The target is a DUF3168 domain-containing protein from Psychrobacter.

Target sequence: MDASKLIKSVLDPIVAGRVYPLKVPETAAAIVKGKPYIVYTPITSIDITTDDGHTGHERVPIQIDVYATTYGEANDTMKLALKQISNNIEGAAFDGRSPFPDPDLYRQTADIRIWGTIF

Starting nanobody, numbered sequentially along the chain: QVQLQESGGGLVQPGGSLRLSCAASGSTSSIYRMGWYRQDPGKGRELVALIFSSGFPEYAGSVKGRFTISRDNAKNTVYLEMSSLKPEDTAVYYCNARSLDRDGNTYDFWGQGTQVTVSS

Predicted complex (target, then binder):
Amino acid sequence: MDASKLIKSVLDPIVAGRVYPLKVPETAAAIVKGKPYIVYTPITSIDITTDDGHTGHERVPIQIDVYATTYGEANDTMKLALKQISNNIEGAAFDGRSPFPDPDLYRQTADIRIWGTIF
Amino acid sequence: QVQLQESGGGLVQPGGSLRLSCAASGSTSSIYRMGWYRQDPGKGRELVALIFSSGFPEYAGSVKGRFTISRDNAKNTVYLEMSSLKPEDTAVYYCNARSLDRDGNTYDFWGQGTQVTVSS
């Protein structure tokens, strides 16, 4: 199961498709301007033991970042995002969330783990 | 406010194929996920396949590799292509649509079901 495609598909309806892996691409800069958007970052290397140690039955840790022009909008958008994950991804685990400093926008970050394959 | 119309069920021999269709009408703009569940008499409904509006599908393990879900967004219609059918696939198949409101609440809508019977 492709954890990245799943998380994007689940979160797209929250922010009209403004869901991006790793960073907002330059081609989307105008699309996200003044609007809340989500960036997700799968953590692909949490086990340093061996290259044969993963079986595809491990939770993939994913950092979810919400950016918005106001604190309230960032907070509300994160609440909706985590609710949508809970409603659509069985076995999702939530490790916490917090506001996070950003020079230009209000940011909320959350850590989740979902079942899937890293490689 | 969402109505779902299934079609395509019937009687088929083991190893055969069927195609189920489900057309959504009404207030369809908030639907982000459609899918198929199935139910044996006296049992709960079990997930068969889901498809998000993005086109990303998910399958129950028991049907993976034999069933294919697809979606025509212009027609608000979802399809389930079933191949290599087994007697264990005999069930009433229900179309499901899930919507999202502005407060983040989800709502499920169900069709009336279509019978699939796999028997010689």

All structures and effects described here are computed predictions, plausible but not confirmed by measurement.

The first candidate, R33L + L100Y in CDR1 and CDR3, is far inferior to the starting design by the score. In the starting design, R33 hydrogen-bonds to target N88 and L100 rests against target P13 and Q84. The candidate has no reliable pose, so the cost of removing a polar contact cannot be separated from that of adding a bulky ring. The starting design remains the incumbent.

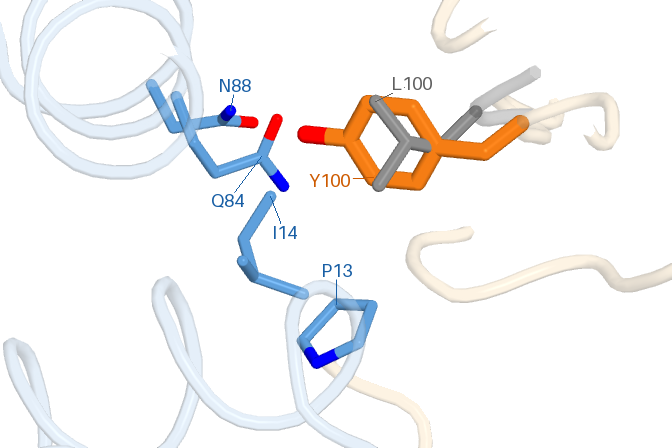
L100Y is laid onto the earlier design's pose, with the old side chain in gray, the new one in orange and target P13, I14, Q84 and N88 in blue. In every panel, a dashed line is a polar contact in that particular model; the description keeps to bonds found in a majority of the models.

F52I, in CDR2, is predicted to impair binding severely. The F52 ring lies across L6, S9 and V10 of the target's N-terminal helix, whereas with isoleucine the nanobody cannot be placed with confidence. A smaller, branched side chain probably cannot cover the same surface, even though it is hydrophobic.

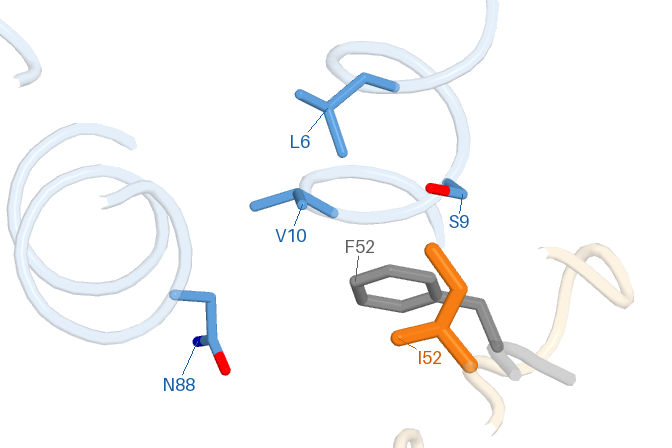
F52I is shown with target L6, S9, V10 and N88.

Y32M, in CDR1, brings a large predicted loss. Y32 packs against target P13, Q84 and N88 and also hydrogen-bonds to N88. Methionine has neither ring nor hydroxyl, which may be why the pose becomes uncertain.

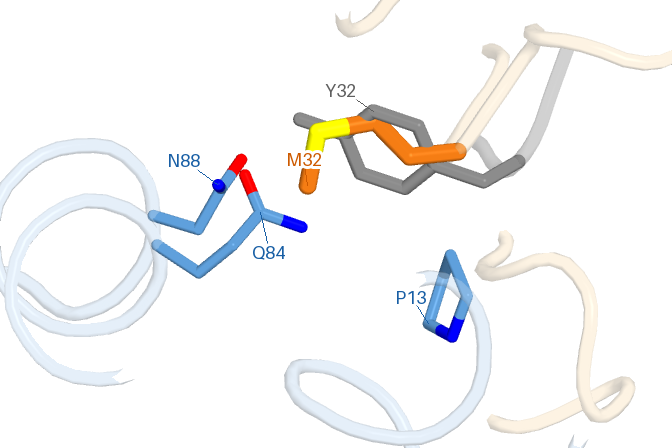
Y32M is shown with target P13, Q84 and N88.

L100V + N105D, both in CDR3, is predicted to improve binding and becomes the incumbent. Valine keeps leucine's contact with target P13 but gives up the one with Q84. At binder position 105, a hydrogen bond to target K83 becomes a salt bridge. Pairing a carboxylate with that lysine is a plausible source of the gain, but neither change is tested alone.

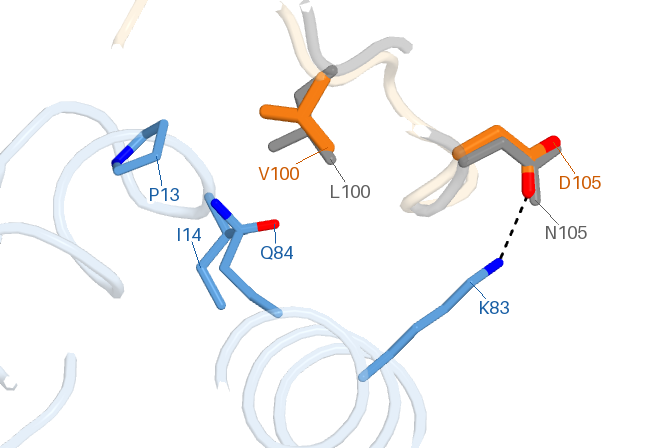
L100V + N105D is shown with target P13, I14, K83 and Q84.

R33G is expected to hurt badly relative to the new incumbent. Glycine removes the side chain that hydrogen-bonds to target N88, and no dependable pose remains. Added flexibility in CDR1 may compound the loss.

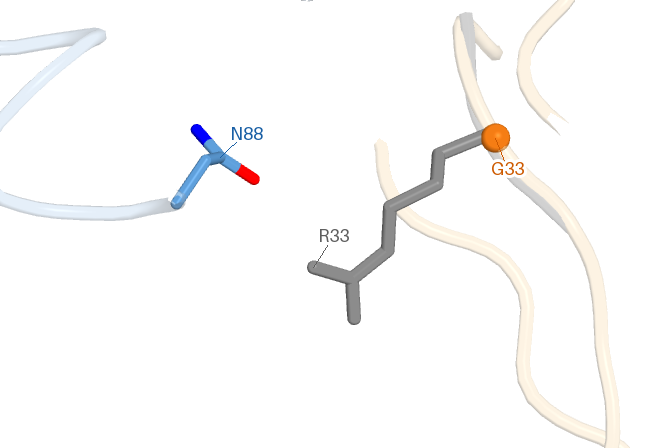
R33G is shown beside target N88.

R102Y, in CDR3, is far inferior by the score. R102 only grazes target L80, yet with tyrosine the nanobody's placement becomes uncertain. So faint a contact does not explain the result.

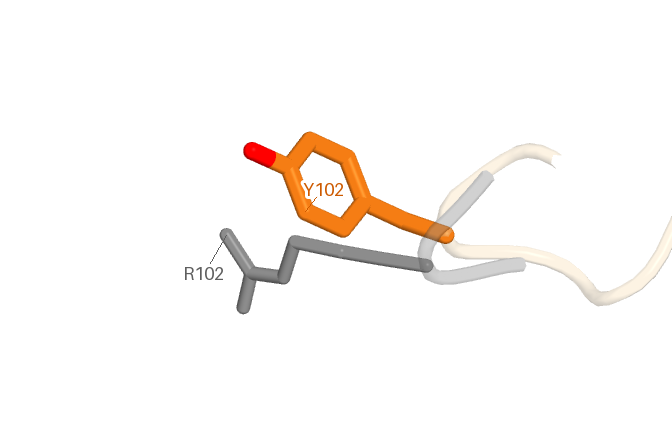
R102Y is shown with no target residue close enough to be drawn.

E58Q, in CDR2, gives a predicted gain and is carried forward. Glutamate brushes target M1 and L6, and glutamine brushes only L6, so the contacts offer little explanation. The change removes a negative charge while keeping the shape, which might suit a region that includes target D2.

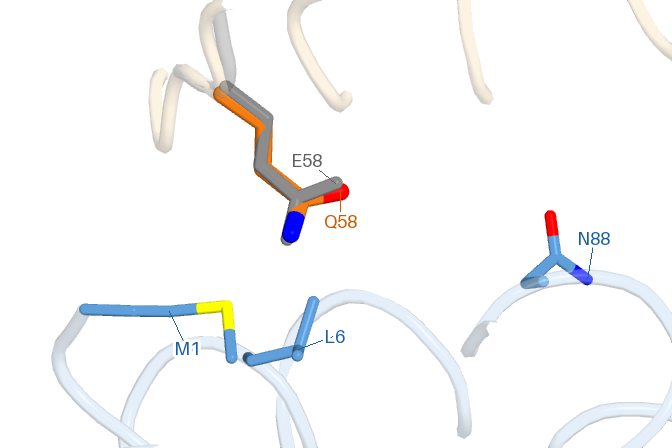
E58Q is shown with target M1, L6 and N88.

R102I + D105G, in CDR3, is predicted to impair binding. I102 has no consistent contact where arginine grazed target L80, and G105 trades the salt bridge with target K83 for a faint touch. A backbone hydrogen bond to that lysine passes from binder D103 to G104, and binder T106 comes away from target N87. Losing the salt bridge is a likely contributor, though the two changes are not separated.

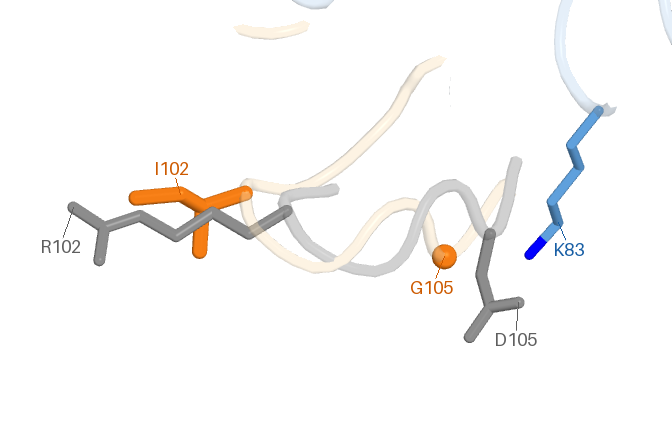
R102I + D105G is shown with target K83.

R33Y produces a large predicted loss. Tyrosine only skims target N88, where arginine makes a hydrogen bond. Target N87 also loses its backbone hydrogen bond with binder R98 and its packing with binder T106, which suggests that the ring disturbs how CDR3 sits.

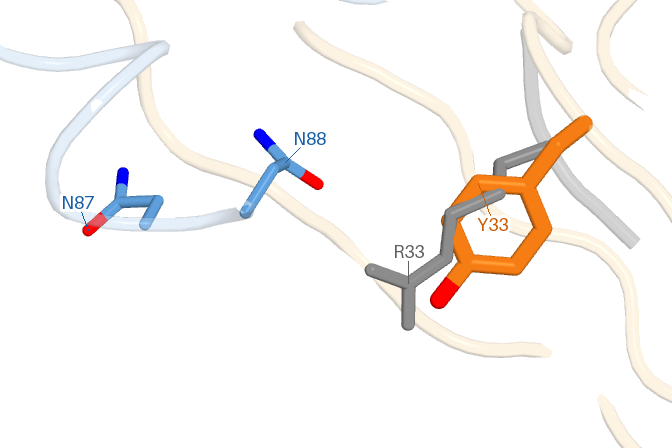
R33Y is shown with target N87 and N88.

Y32L is expected to hurt greatly. In the incumbent, Y32 lies against target P13 and N88 and hydrogen-bonds to Q84 and N88, while the leucine candidate has no trustworthy pose. As with methionine, a nonpolar side chain seems inadequate where the target offers both a proline ring and polar amides.

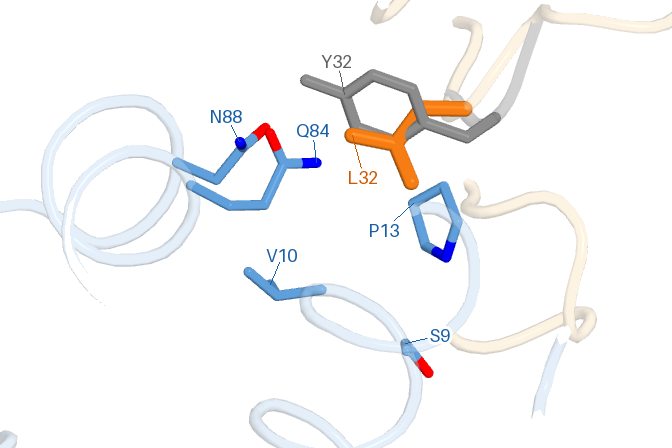
Y32L is laid onto the earlier design's pose, with target S9, V10, P13, Q84 and N88.

By the score, F52S + S54N is far inferior to the incumbent. These CDR2 changes remove the ring that covers target L6, S9 and V10 and replace the serine that hydrogen-bonds to S9, leaving the pose unresolved. Given F52I, losing the ring could be enough, so little can be concluded about asparagine at position 54.

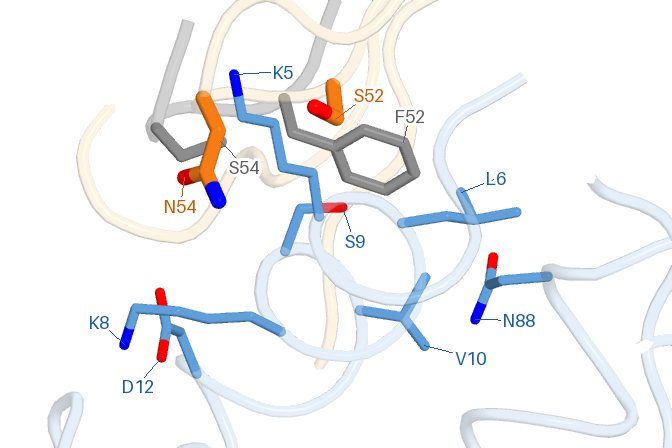
F52S + S54N is shown with target residues including L6, S9, V10 and D12.

R33H is predicted to impair binding substantially. Histidine can form hydrogen bonds, but here it makes only glancing contact with target N88, and arginine's bond is lost. Together with the other replacements at position 33, this suggests that the site needs arginine's long reach and the hydrogen-bond donors at its tip.

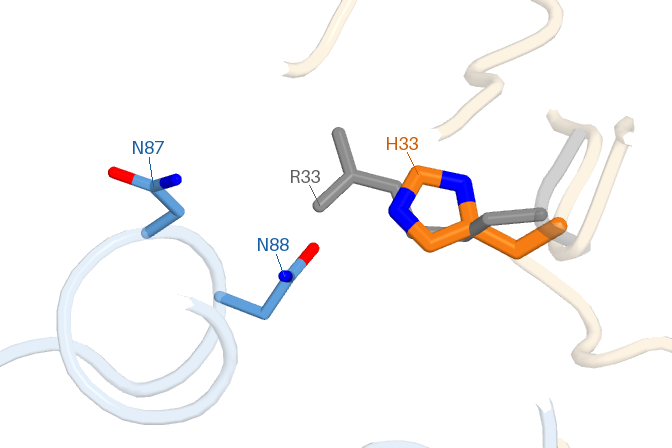
R33H is shown with target N87 and N88.

G104K, in CDR3, is a large predicted loss. Glycine lightly touches target L80, K83 and N87, whereas lysine packs against target I14 and L80 in a shifted pose that also brings binder Q58 against target L6. In exchange, target K83 loses both the salt bridge from binder D105 and the backbone hydrogen bond from D103, and binder T106 leaves target N87. The new packing apparently does not make up for these contacts.

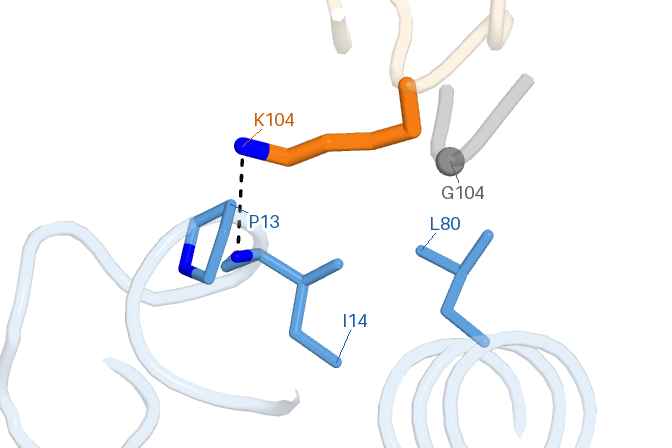
G104K is shown with target P13, I14 and L80, with the old binder laid onto the new pose.

F56K, in CDR2, is expected to hurt severely. F56 lies against target D2, K5 and L6, and the lysine candidate cannot be positioned reliably. The change removes a flat packing surface and may also put a positive charge uncomfortably near target K5.

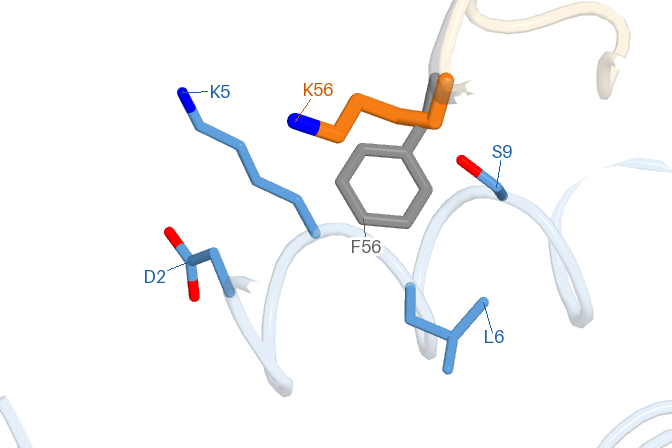
F56K is shown with target D2, K5, L6 and S9.

S54T, in CDR2, is superior by the score and joins the incumbent. Threonine preserves serine's hydrogen bond to target S9 and also packs against that residue. Its extra methyl group plausibly improves the fit while the hydroxyl keeps its role.

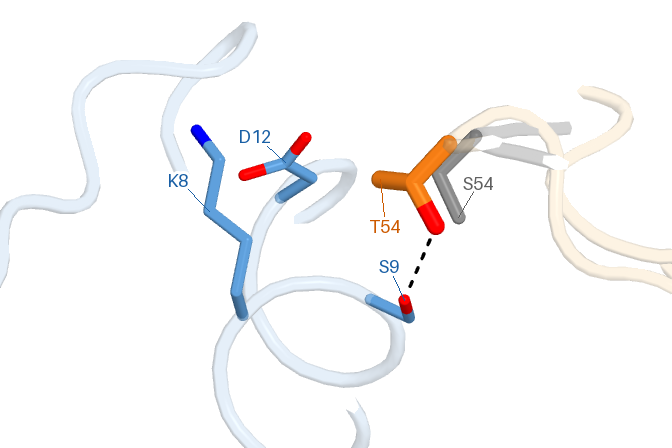
S54T is shown with target K8, S9 and D12.

V100F + D103K, in CDR3, carries a large predicted loss. In the incumbent, V100 rests on target P13 and D103 makes a backbone hydrogen bond to target K83, but the candidate has no credible pose. Phenylalanine may crowd the proline, and the charge reversal may repel the target's lysine. Either or both could be responsible.

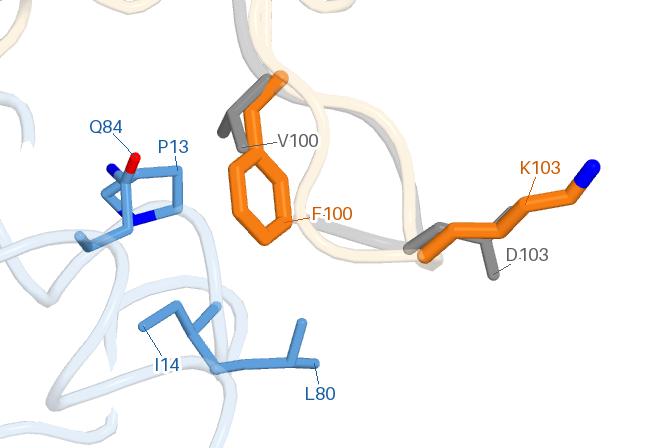
V100F + D103K is shown with target P13, I14, L80 and Q84.

F56V is predicted to impair binding. Valine still packs against target K5 but loses the ring's contacts with D2 and L6. Packing along the target's C-terminal tail also goes: binder L47 with F119, L50 with I118 and Q58 with T117. A small hydrophobic residue appears less disruptive here than lysine, but too short to stand in for phenylalanine.

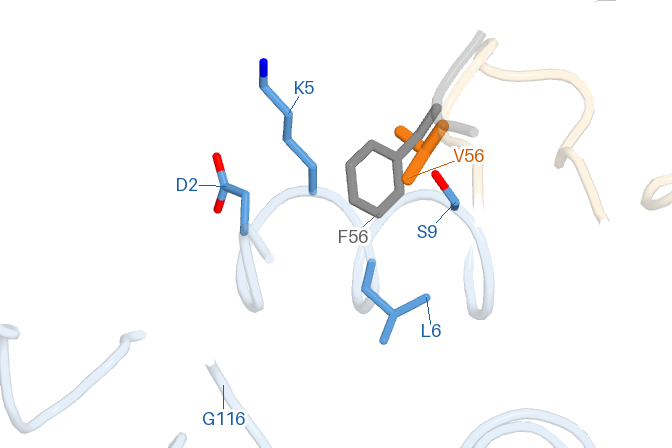
F56V is shown with target D2, K5, L6, S9 and G116.

G104E is far inferior by the score. In place of glycine's light contacts, E104 packs against target L80 and makes a backbone hydrogen bond to K83, but binder L47, L50 and Q58 lose their packing with target F119, I118 and T117. Since both lysine and glutamate fare poorly, the sign of the charge is unlikely to be the whole cause. The loop may depend on glycine's small size or backbone freedom.

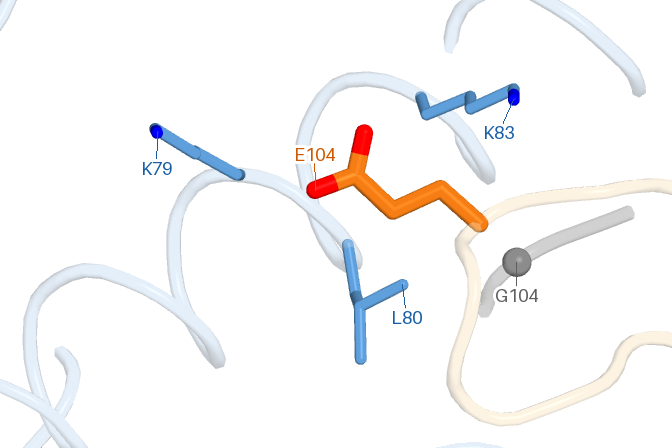
G104E is shown with target K79, L80 and K83.

The best design overall carries S54T + E58Q + L100V + N105D. It is far superior to the starting design by the score, and its interface is predicted with confidence.

Final sequence: QVQLQESGGGLVQPGGSLRLSCAASGSTSSIYRMGWYRQDPGKGRELVALIFSTGFPQYAGSVKGRFTISRDNAKNTVYLEMSSLKPEDTAVYYCNARSVDRDGDTYDFWGQGTQVTVSS

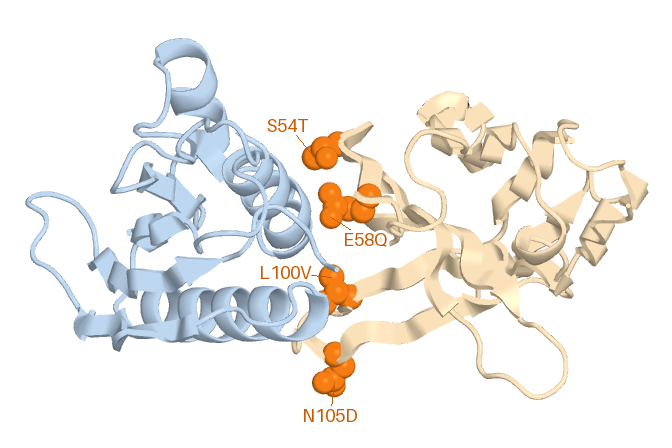
The whole final complex is shown with the target in pale blue, the binder in pale orange and the side chains that differ from the start as orange spheres.

The predictions favor a binder that lays aromatic rings along the target's N-terminal helical surface. Binder F56 covers target D2, K5 and L6, and F52 covers L6, S9 and V10. Binder Y32 packs on target P13 while hydrogen-bonding to Q84 and N88 on the neighboring helix. Every replacement tried for these rings is a predicted loss, although other aromatics remain untested. Beside them, binder position 54 favors threonine, which offers target S9 both a hydroxyl and some packing.

Along the target helix that carries K83, N87 and N88, the predictions favor specific polar partners: binder R33 for N88, R98 for the backbone of N87, and the D105 carboxylate and D103 backbone for K83. The case for R33 is the strongest, since it rests on several single changes. R98 is never varied, and D105 arrives together with V100, a compact hydrophobic residue on target P13.

The target's C-terminal tail completes the modelled interface. Binder L47 packs on target I118 and F119, L50 on I118 and A60 on F119. Binder Q58, favored over glutamate, packs on target T117 and I118 and hydrogen-bonds to the I118 backbone. These tail contacts cannot be credited to any one change.

The predictions argue against giving up the aromatic rings, replacing R33 or putting a long charged side chain at binder position 104, even when it adds local contacts. Tyrosine at binder position 102 is also disfavored, while aromatics at 100 and lysine at 103 are suspect only as parts of paired changes. What they favor is modest adjustment of size or charge around the existing anchors.